Nanobody design against a KTSC domain-containing protein from Sphingomonadales

Target, the KTSC domain-containing protein: MRAAKLNSSAIARILYDDEARTLSIWFHGSGRYVYFDVPREVFDSLRDAPSAGLYFRDKVKGRYRCISDPDRKRFRPADAA
Starting nanobody, the first template: QVKLQESGGGLVQPGGSLRLSCASSVPNFRDAAFGWYRQAPGKQRELVAGINPDGGTNYADSVKGRFTISRDDAKNTVFLQMNSLTTEDTAVYYCNAPILIRGIPKQYWGQGTQVTVSS

In silico complex, binder last:
Amino acid sequence: MRAAKLNSSAIARILYDDEARTLSIWFHGSGRYVYFDVPREVFDSLRDAPSAGLYFRDKVKGRYRCISDPDRKRFRPADAA
Amino acid sequence: QVKLQESGGGLVQPGGSLRLSCASSVPNFRDAAFGWYRQAPGKQRELVAGINPDGGTNYADSVKGRFTISRDDAKNTVFLQMNSLTTEDTAVYYCNAPILIRGIPKQYWGQGTQVTVSS
Repeated sequence: MRAAKLNSSAIARILYDDEARTLSIWFHGSGRYVYFDVPREVFDSLRDAPSAGLYFRDKVKGRYRCISDPDRKRFRPADAA
Repeated sequence: QVKLQESGGGLVQPGGSLRLSCASSVPNFRDAAFGWYRQAPGKQRELVAGINPDGGTNYADSVKGRFTISRDDAKNTVFLQMNSLTTEDTAVYYCNAPILIRGIPKQYWGQGTQVTVSS
């Protein structure tokens, strides 16, 4: 599991599972969204982007299957374990 | 128990069309995402098309403009309309649904349906 806390007005945290190829995103003010079939390079680019919000809009939003996890409102250390 | 069951595969000439169906017993079908994958002999399984709960879709470049994924929430069924088929589309096609079990992503697969495009 690879986790990062972002300095972004839109995105608080991201988590990538290399084995499942899933990207979890915690948006400010909402719960977790899980994106499927996401290449590792997309996680790395989102983590390192000058604007994570713009990168998400341009390269992630609408490009991958996703489901919401409304019961997971915020990132916990156990999510990365 | 989650079950996905594909149907609609068969033999078709190049340029022809087929429509695949996937009957699903996933909990809360309206909130689920679905995908179609395919695997040709000797090749890795690849994502062909995906559909989100809001109806948003995505496609592999190799099928864009020829294939259409759709869903009928009243019938708990996902479809793949395949047009302008070529021999390169010959594969077993699998329906897939990712589900969160206590926040952990798990993927469910159907048994697959064979599509053969033969000139």

No binding has been measured for any design here: the structures and the outcomes alike are computed predictions. Residues are numbered sequentially along each chain as shown.

1. The first round put threonine in place of Ile99, in the binder's CDR3 loop. The isoleucine made only a slight contact with the target's Ile67. With this mutation, the binder may well bind the target about as before, by prediction, so the template was kept. Thr99 still made only slight contacts, now with the target's Phe36 and Ile67, while the binder's framework residue Leu47 lost its contact with the target's Asp37. A side chain that contributes so little can probably change polarity at little cost.

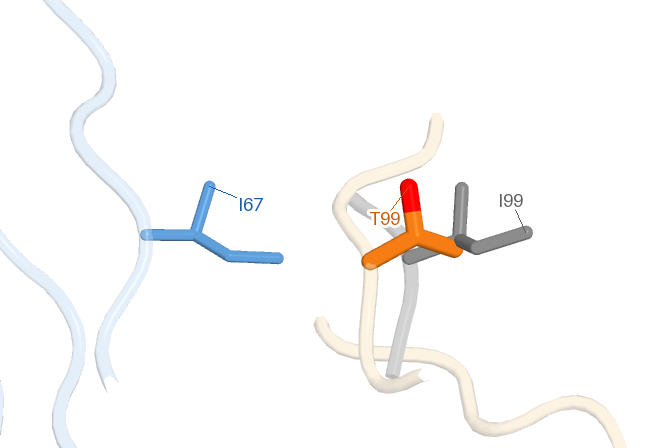
Threonine in place of Ile99 on the binder, with the target's Ile67; the old side chain is gray, the new one orange and the target blue. These views use one predicted model apiece and draw its polar contacts as dashes; the text follows the consensus of the predictions, so the two can differ.

2. This round combined three mutations: leucine in place of Ile51, serine in place of Pro53 and valine in place of Pro105. Ile51 and Pro53, both in CDR2, lightly touched the target's Arg65 and Cys66 respectively. Pro105, in CDR3, sat against the target's Phe36. In this binder, the trio is predicted to reduce binding, and the template did not change. Val105 actually reached more of the target, touching Val34, Phe36 and Ile67. On the CDR2 side, however, the binder's Asn52 lost its hydrogen bond to the backbone of Tyr64 and its contact with Arg65, and Asn58 lost Arg63. The weaker result may reflect that loss of polar contacts, though the round cannot say which mutation caused it.

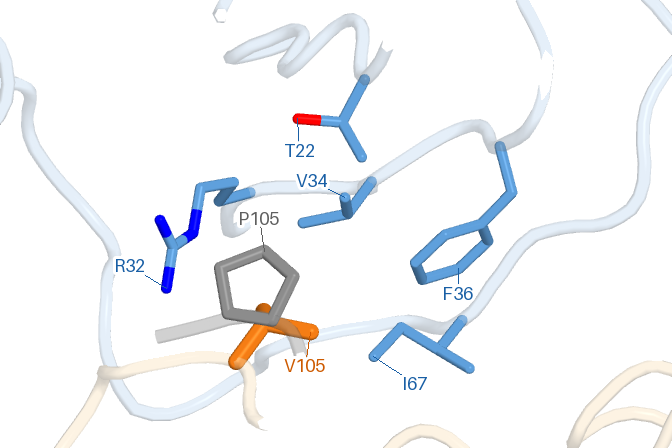
Valine in place of Pro105 on the binder, with the target's Thr22, Arg32, Val34, Phe36 and Ile67.

3. Glutamate in place of Phe34 (CDR1), glutamate in place of Gly50 and isoleucine in place of Asn58 (both CDR2) were tried together. Phe34 and Gly50 each lightly touched the target's Arg65, and Asn58 lay against its Arg63. All told, the triple variant is predicted to bind the target much more weakly, and the template stood. The model could not settle on a reliable placement for the complex, so there are no new contacts to interpret. Two added acids might have been expected to suit a site rich in arginine, but charge attraction evidently did not rescue this combination. The separate effects remain unknown.

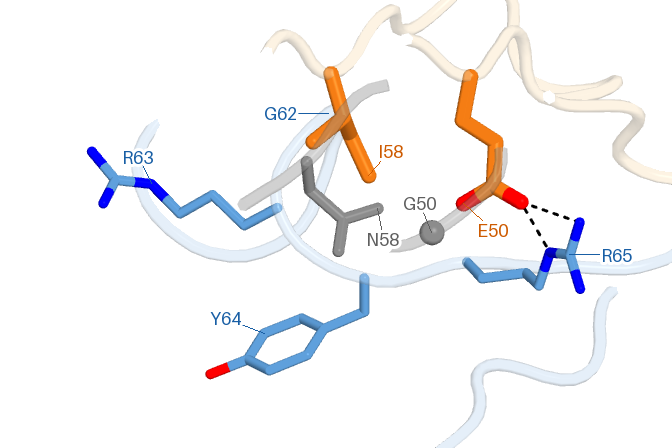
Isoleucine in place of Asn58 and glutamate in place of Gly50 on the binder, with the target's Gly62, Arg63, Tyr64 and Arg65.

4. Next came aspartate in place of Asn28, in CDR1. The asparagine had no lasting contact with the target. Following this mutation, the complex with the target is expected to be about equally stable, and the template was retained. Asp28 made no lasting contact either. The added negative charge probably sits too far from the target's arginines to matter.

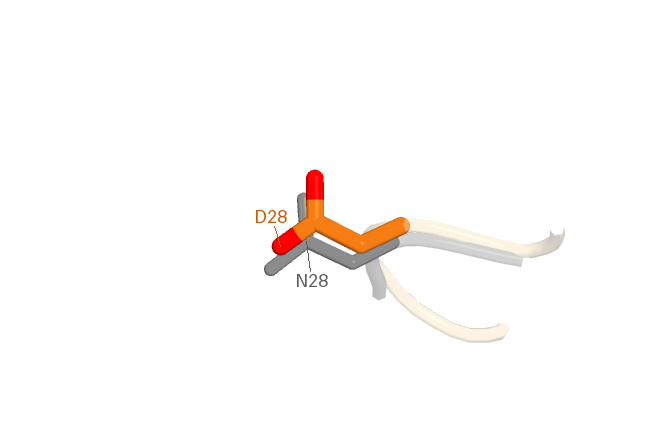
Aspartate in place of Asn28 on the binder, where no target residue lies close enough to be drawn.

5. Let's talk about threonine in place of Ile104, in CDR3. The isoleucine had no lasting contact with the target, although its neighbors Gly103 and Pro105 both did. The mutation is predicted to leave binding much the same, and the template went forward without it. Thr104 also stayed clear of the target, which likely explains why exchanging a greasy side chain for a more polar one counted for little.

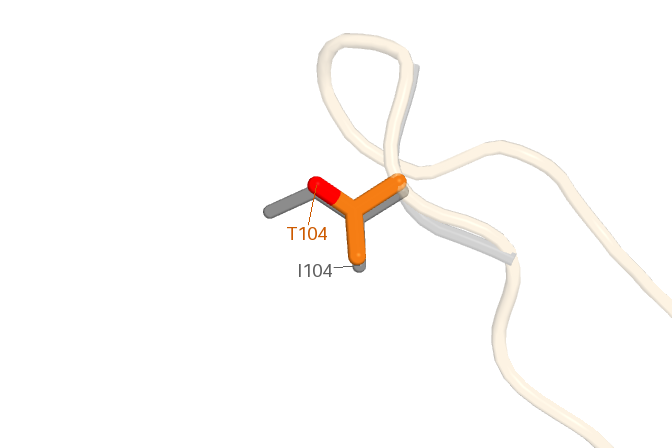
Threonine in place of Ile104 on the binder, where no target residue lies close enough to be drawn.

6. The sixth round placed glycine at Asn52, in CDR2. The asparagine side chain hydrogen-bonded to the backbone of the target's Tyr64 and Cys66 and also lay against Arg65. With glycine in place of Asn52, the binder may well bind the target far less avidly, according to the prediction, and the template kept its asparagine. No trustworthy arrangement of the complex emerged, so the new contacts cannot be read. Glycine has no side chain with which to make those hydrogen bonds, and that is the likely reason for the large loss.

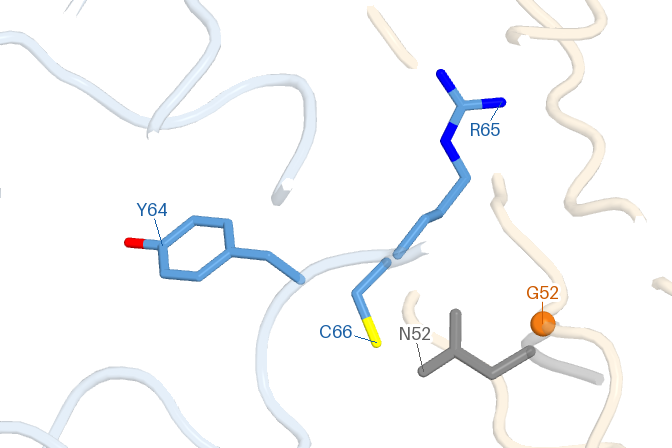
Glycine in place of Asn52 on the binder, with the target's Tyr64, Arg65 and Cys66.

7. Three larger residues arrived together: proline in place of Gly50, tryptophan in place of Pro53 and tyrosine in place of Gly103. Gly50 and Pro53, in CDR2, had light contacts with the target's Arg65 and Cys66, while Gly103, in CDR3, made a backbone hydrogen bond to Arg32. In this binder, the set is predicted to reduce binding severely, and none of it was carried forward. Pro50 gained a fuller contact with Arg65, and Tyr103 kept the bond to Arg32 while adding contact with Arg72. Trp53, however, found no lasting partner, the binder's Arg102 lost its backbone hydrogen bond to Arg72, and Leu100 lost Val34. The added bulk may have disturbed neighboring contacts, but the blame cannot be divided among the three.

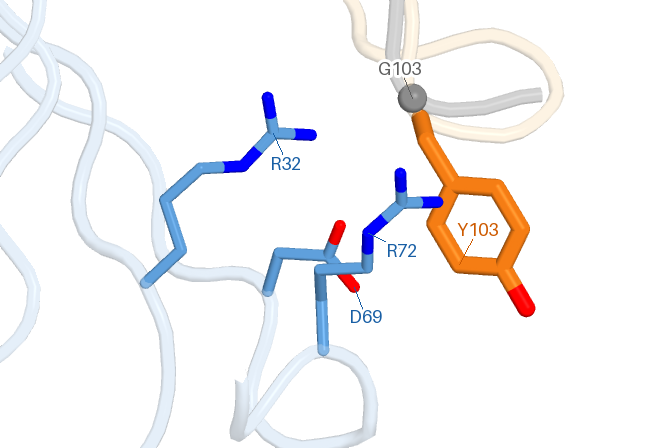
Tyrosine in place of Gly103 on the binder, with the target's Arg32, Asp69 and Arg72.

8. Here leucine took the place of Phe34 in CDR1, with asparagine in place of Thr57 and lysine in place of Asn58 in CDR2. Phe34 lightly touched the target's Arg65, Thr57 lightly touched Gly62, and Asn58 lay against Arg63. All told, the triple variant is predicted to bind the target more weakly, so the template stayed put. Leu34 kept the light touch on Arg65, Asn57 lost its contact, and Lys58 still lay against Arg63. Lysine and arginine are both positively charged, so repulsion there is a plausible contributor, though not an isolated one.

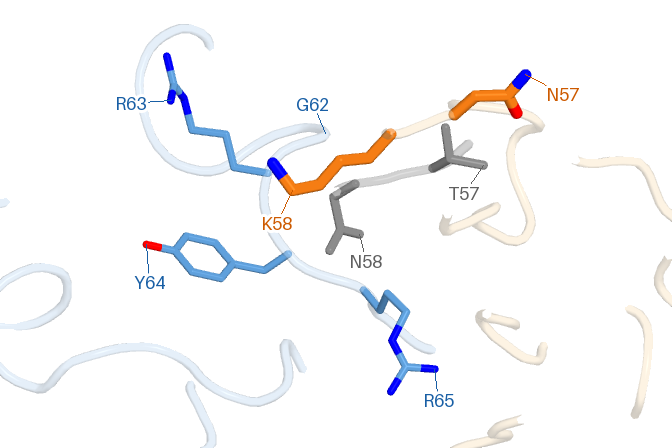
Lysine in place of Asn58 and asparagine in place of Thr57 on the binder, with the target's Gly62, Arg63, Tyr64 and Arg65.

9. Proline in place of Thr57 was then tested alone. The threonine, in CDR2, had only a light contact with the target's Gly62. Following this mutation, the complex with the target is predicted to be more stable, and Pro57 became part of the template. The new residue touched Gly62 no more than the old one had, but the binder's Ala33, in CDR1, now lay against Arg65. Proline is more rigid than threonine and may steady the loop; the direct contacts at position 57 do not account for the gain.

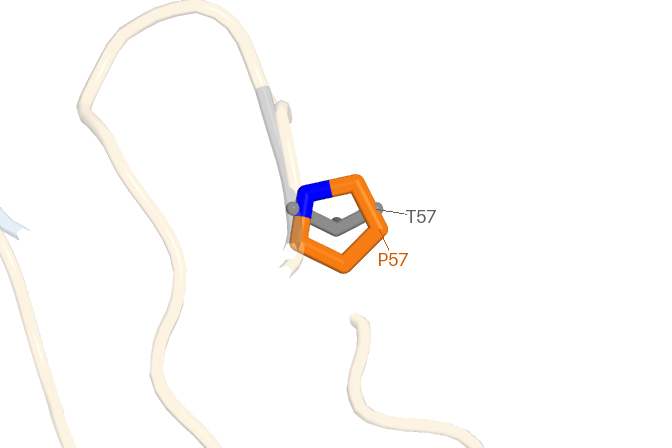
Proline in place of Thr57 on the binder, where no target residue lies close enough to be drawn.

10. Let's talk about tyrosine in place of Phe34, in CDR1. The phenylalanine lightly touched the target's Arg65. The mutation is predicted to hurt binding to the target, and the template kept Phe34. Tyr34 touched Arg65 just as lightly, while Pro105, away in CDR3, lost its contact with Phe36. Tyrosine is phenylalanine with an added hydroxyl, so this position may tolerate extra polarity poorly, although the contacts do not show why.

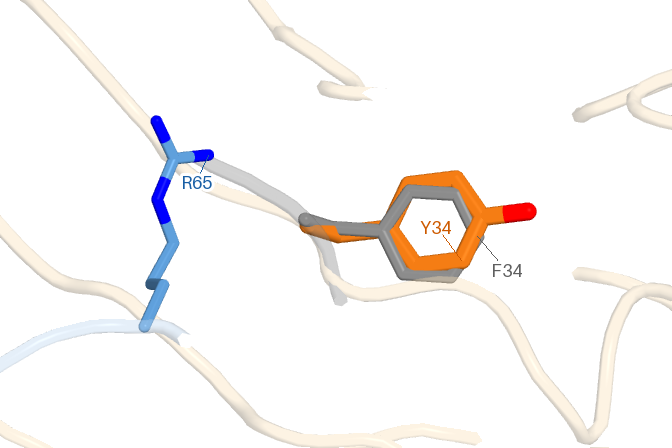
Tyrosine in place of Phe34 on the binder, with the target's Arg65.

11. Threonine in place of Ile104 returned, this time alongside Pro57. As before, the isoleucine had no lasting contact with the target. With this mutation, the binder may well bind the target much as the template does, by prediction, and Ile104 was kept. Thr104 again made no lasting contact, though the binder's Asn58 picked up one with Tyr64. The position appears to lie outside the working interface, which fits the similar result on both backgrounds.

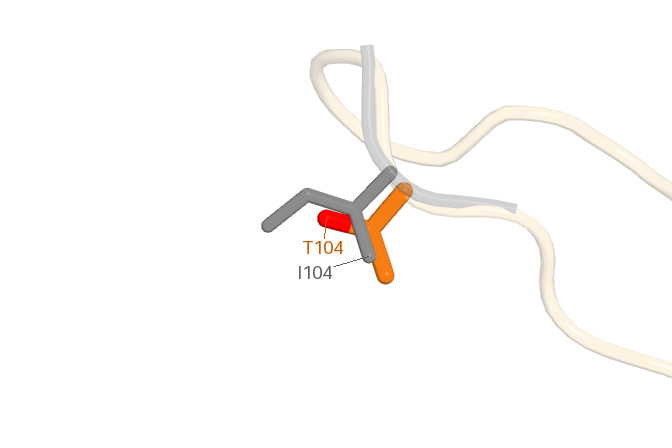
Threonine in place of Ile104 on the Pro57 background, where no target residue lies close enough to be drawn.

12. This round put alanine in place of Pro98, in CDR3. The proline lay against the target's Phe36 and Arg65. In this binder, the mutation is predicted to boost binding, and Ala98 joined Pro57 in the template. Ala98 kept Phe36 but gave up Arg65. Elsewhere on the binder, Ala33 and Pro53 gained contact with Ile67 and Asn52 gained contact with Cys66, while Asn52 lost its hydrogen bond to the backbone of Tyr64 and Leu47 lost Asp37. The smaller side chain may let the surrounding loops settle closer to the target.

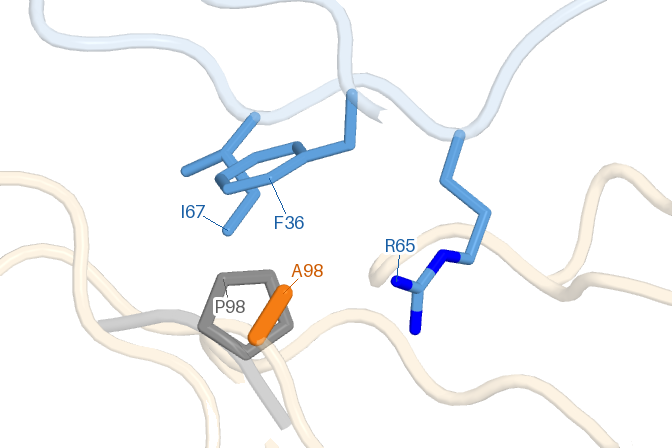
Alanine in place of Pro98 on the binder, with the target's Phe36, Arg65 and Ile67.

13. Threonine in place of Ile99 was repeated on the new template. The isoleucine now lightly touched both Phe36 and Ile67 of the target. All told, the threonine variant is predicted to bind the target about equally well, and the template held on to Ile99. Thr99 made the same two light contacts, so the change in polarity probably had little to act on.

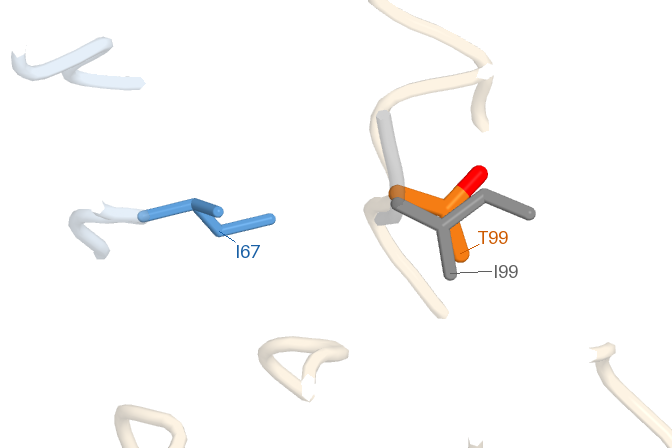
Threonine in place of Ile99 on the Pro57 and Ala98 background, with the target's Ile67.

14. Valine in place of Pro53 came next. In this template the proline, in CDR2, lay against the target's Ile67. Following the mutation, the complex with the target is predicted to be much less stable, and Pro53 remained. Val53 only grazed Cys66, and the neighboring Asn52 lost its own contact with that residue. Tyr37 gained contact with Asp37, and Pro105 with Val34, without making up the difference. Valine is also nonpolar, so greasiness alone does not seem to be what counts here; the rigidity of proline may be.

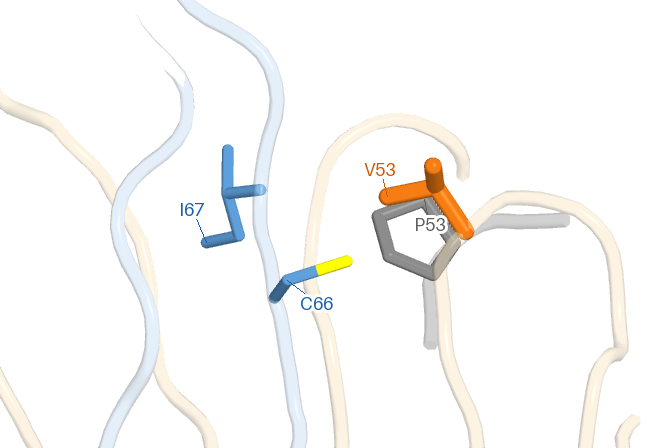
Valine in place of Pro53 on the binder, with the target's Cys66 and Ile67.

15. Let's talk about lysine in place of Asp31, in CDR1. The aspartate lightly touched the target's Ile67. Although the mutation reverses a charge, it is predicted to make little difference to binding, and the template was left alone. Lys31 made the same light contact. Since Ile67 is uncharged, the reversal probably had little to act on.

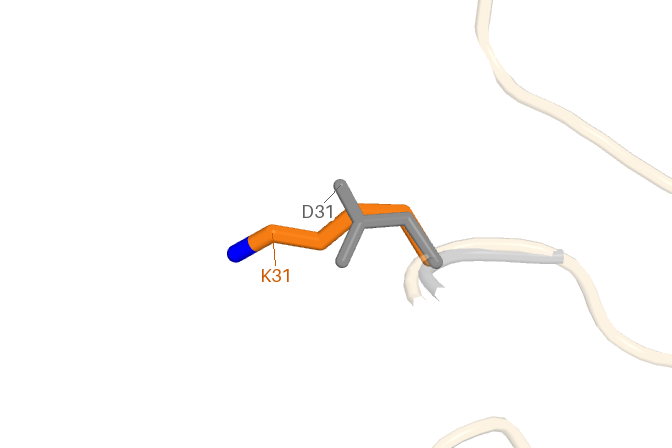
Lysine in place of Asp31 on the binder, where no target residue lies close enough to be drawn.

16. This round joined lysine in place of Asp31 and threonine in place of Ile99 with threonine in place of Gln107, at the end of CDR3. Asp31 lightly touched the target's Ile67, and Ile99 lightly touched Phe36 and Ile67. Gln107 lay against Phe36 and hydrogen-bonded to Arg65. With all three mutations, the binder may well bind the target more avidly, by prediction, and all three entered the template. Lys31 and Thr99 kept their light contacts. Thr107 kept Phe36 but lost the hydrogen bond to Arg65. The first two changes had each been roughly neutral alone on this background, so the gain may come from the smaller Thr107 or from the combination; Thr107 was not tested by itself.

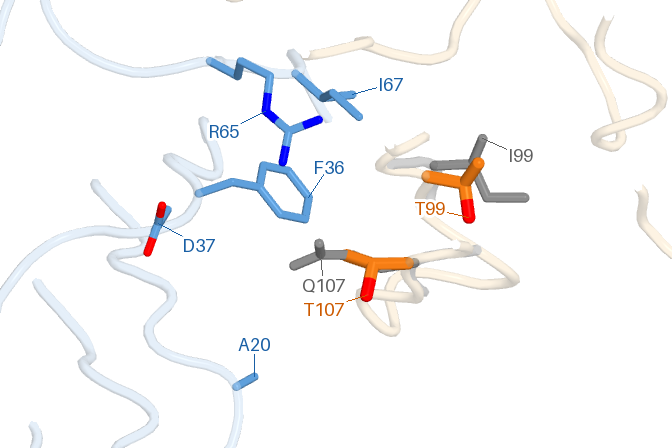
Threonine in place of Gln107 and threonine in place of Ile99 on the binder, with the target's Ala20, Phe36, Asp37, Arg65 and Ile67.

17. Arginine in place of Lys106, in CDR3, was the next mutation. The lysine had no lasting contact with the target. In this binder, the change is not predicted to alter binding appreciably, and Lys106 stayed. Arg106 lightly touched the target's Phe36, while Asn58 lost its contact with Tyr64. Both residues carry a positive charge, which may be why so little changed.

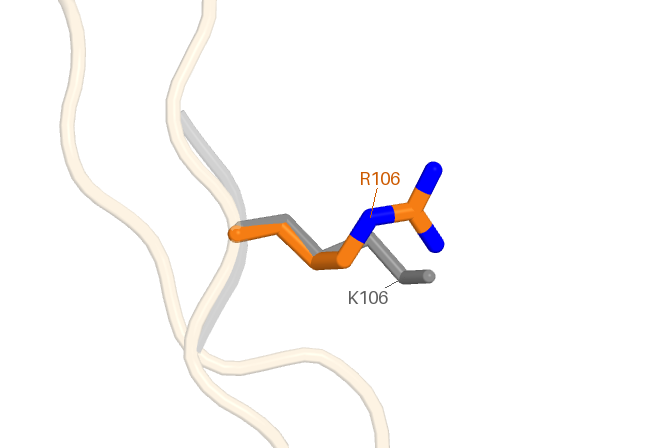
Arginine in place of Lys106 on the binder, where no target residue lies close enough to be drawn.

The best design overall is the template from round 16, which carries Lys31, Pro57, Ala98, Thr99 and Thr107. It is predicted to bind far better than the starting nanobody.

Final nanobody: QVKLQESGGGLVQPGGSLRLSCASSVPNFRKAAFGWYRQAPGKQRELVAGINPDGGPNYADSVKGRFTISRDDAKNTVFLQMNSLTTEDTAVYYCNAATLIRGIPKTYWGQGTQVTVSS

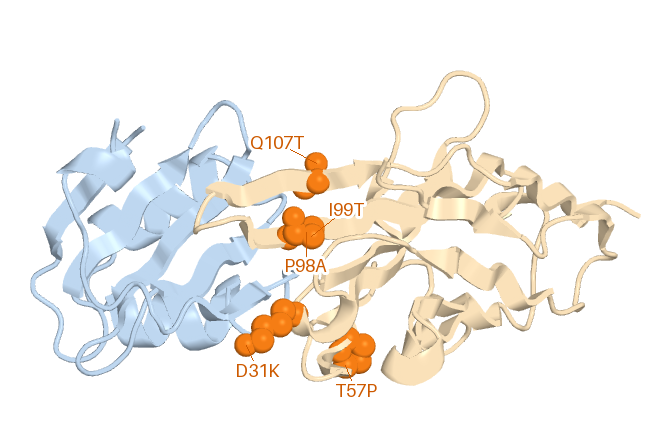
The whole final complex, with the target in pale blue, the binder in pale orange and the side chains that differ from the start as orange spheres.

The predictions favor a binder that meets this target with two kinds of surface. Around the target's Arg63 to Cys66, they favor polar groups that can hydrogen-bond. Asn52 is the clearest case, since removing its side chain cost a great deal. Asn96 and Tyr37 also hydrogen-bond to Arg65 in the final model, though neither was varied. Asn58 lies against Arg63 and Tyr64, and both of its replacements, isoleucine and lysine, appeared only in weaker combinations, so keeping it is prudent rather than proven.

Around Val34, Phe36 and Ile67, the predictions favor compact, mostly nonpolar side chains: Ala98, the untested Leu100, and Pro105, with Thr107 also resting on Phe36. Alanine did better than proline at 98. Proline is favored at 53, where valine alone was much worse, and at 57, where it improved on threonine. Phenylalanine is favored over tyrosine at 34. In the final model, Arg102 and Gly103 reach the target's Arg72 and Arg32 through backbone hydrogen bonds, so their loop's shape deserves protection.

Best avoided are the loss of the Asn52 side chain, replacement of Pro53 and, more tentatively, bulky additions at Gly50 or Gly103, which were tested only in groups. Positions 28, 31, 99, 104 and 106 tolerated the single changes tried, so they offer room for adjustment but little predicted gain on their own.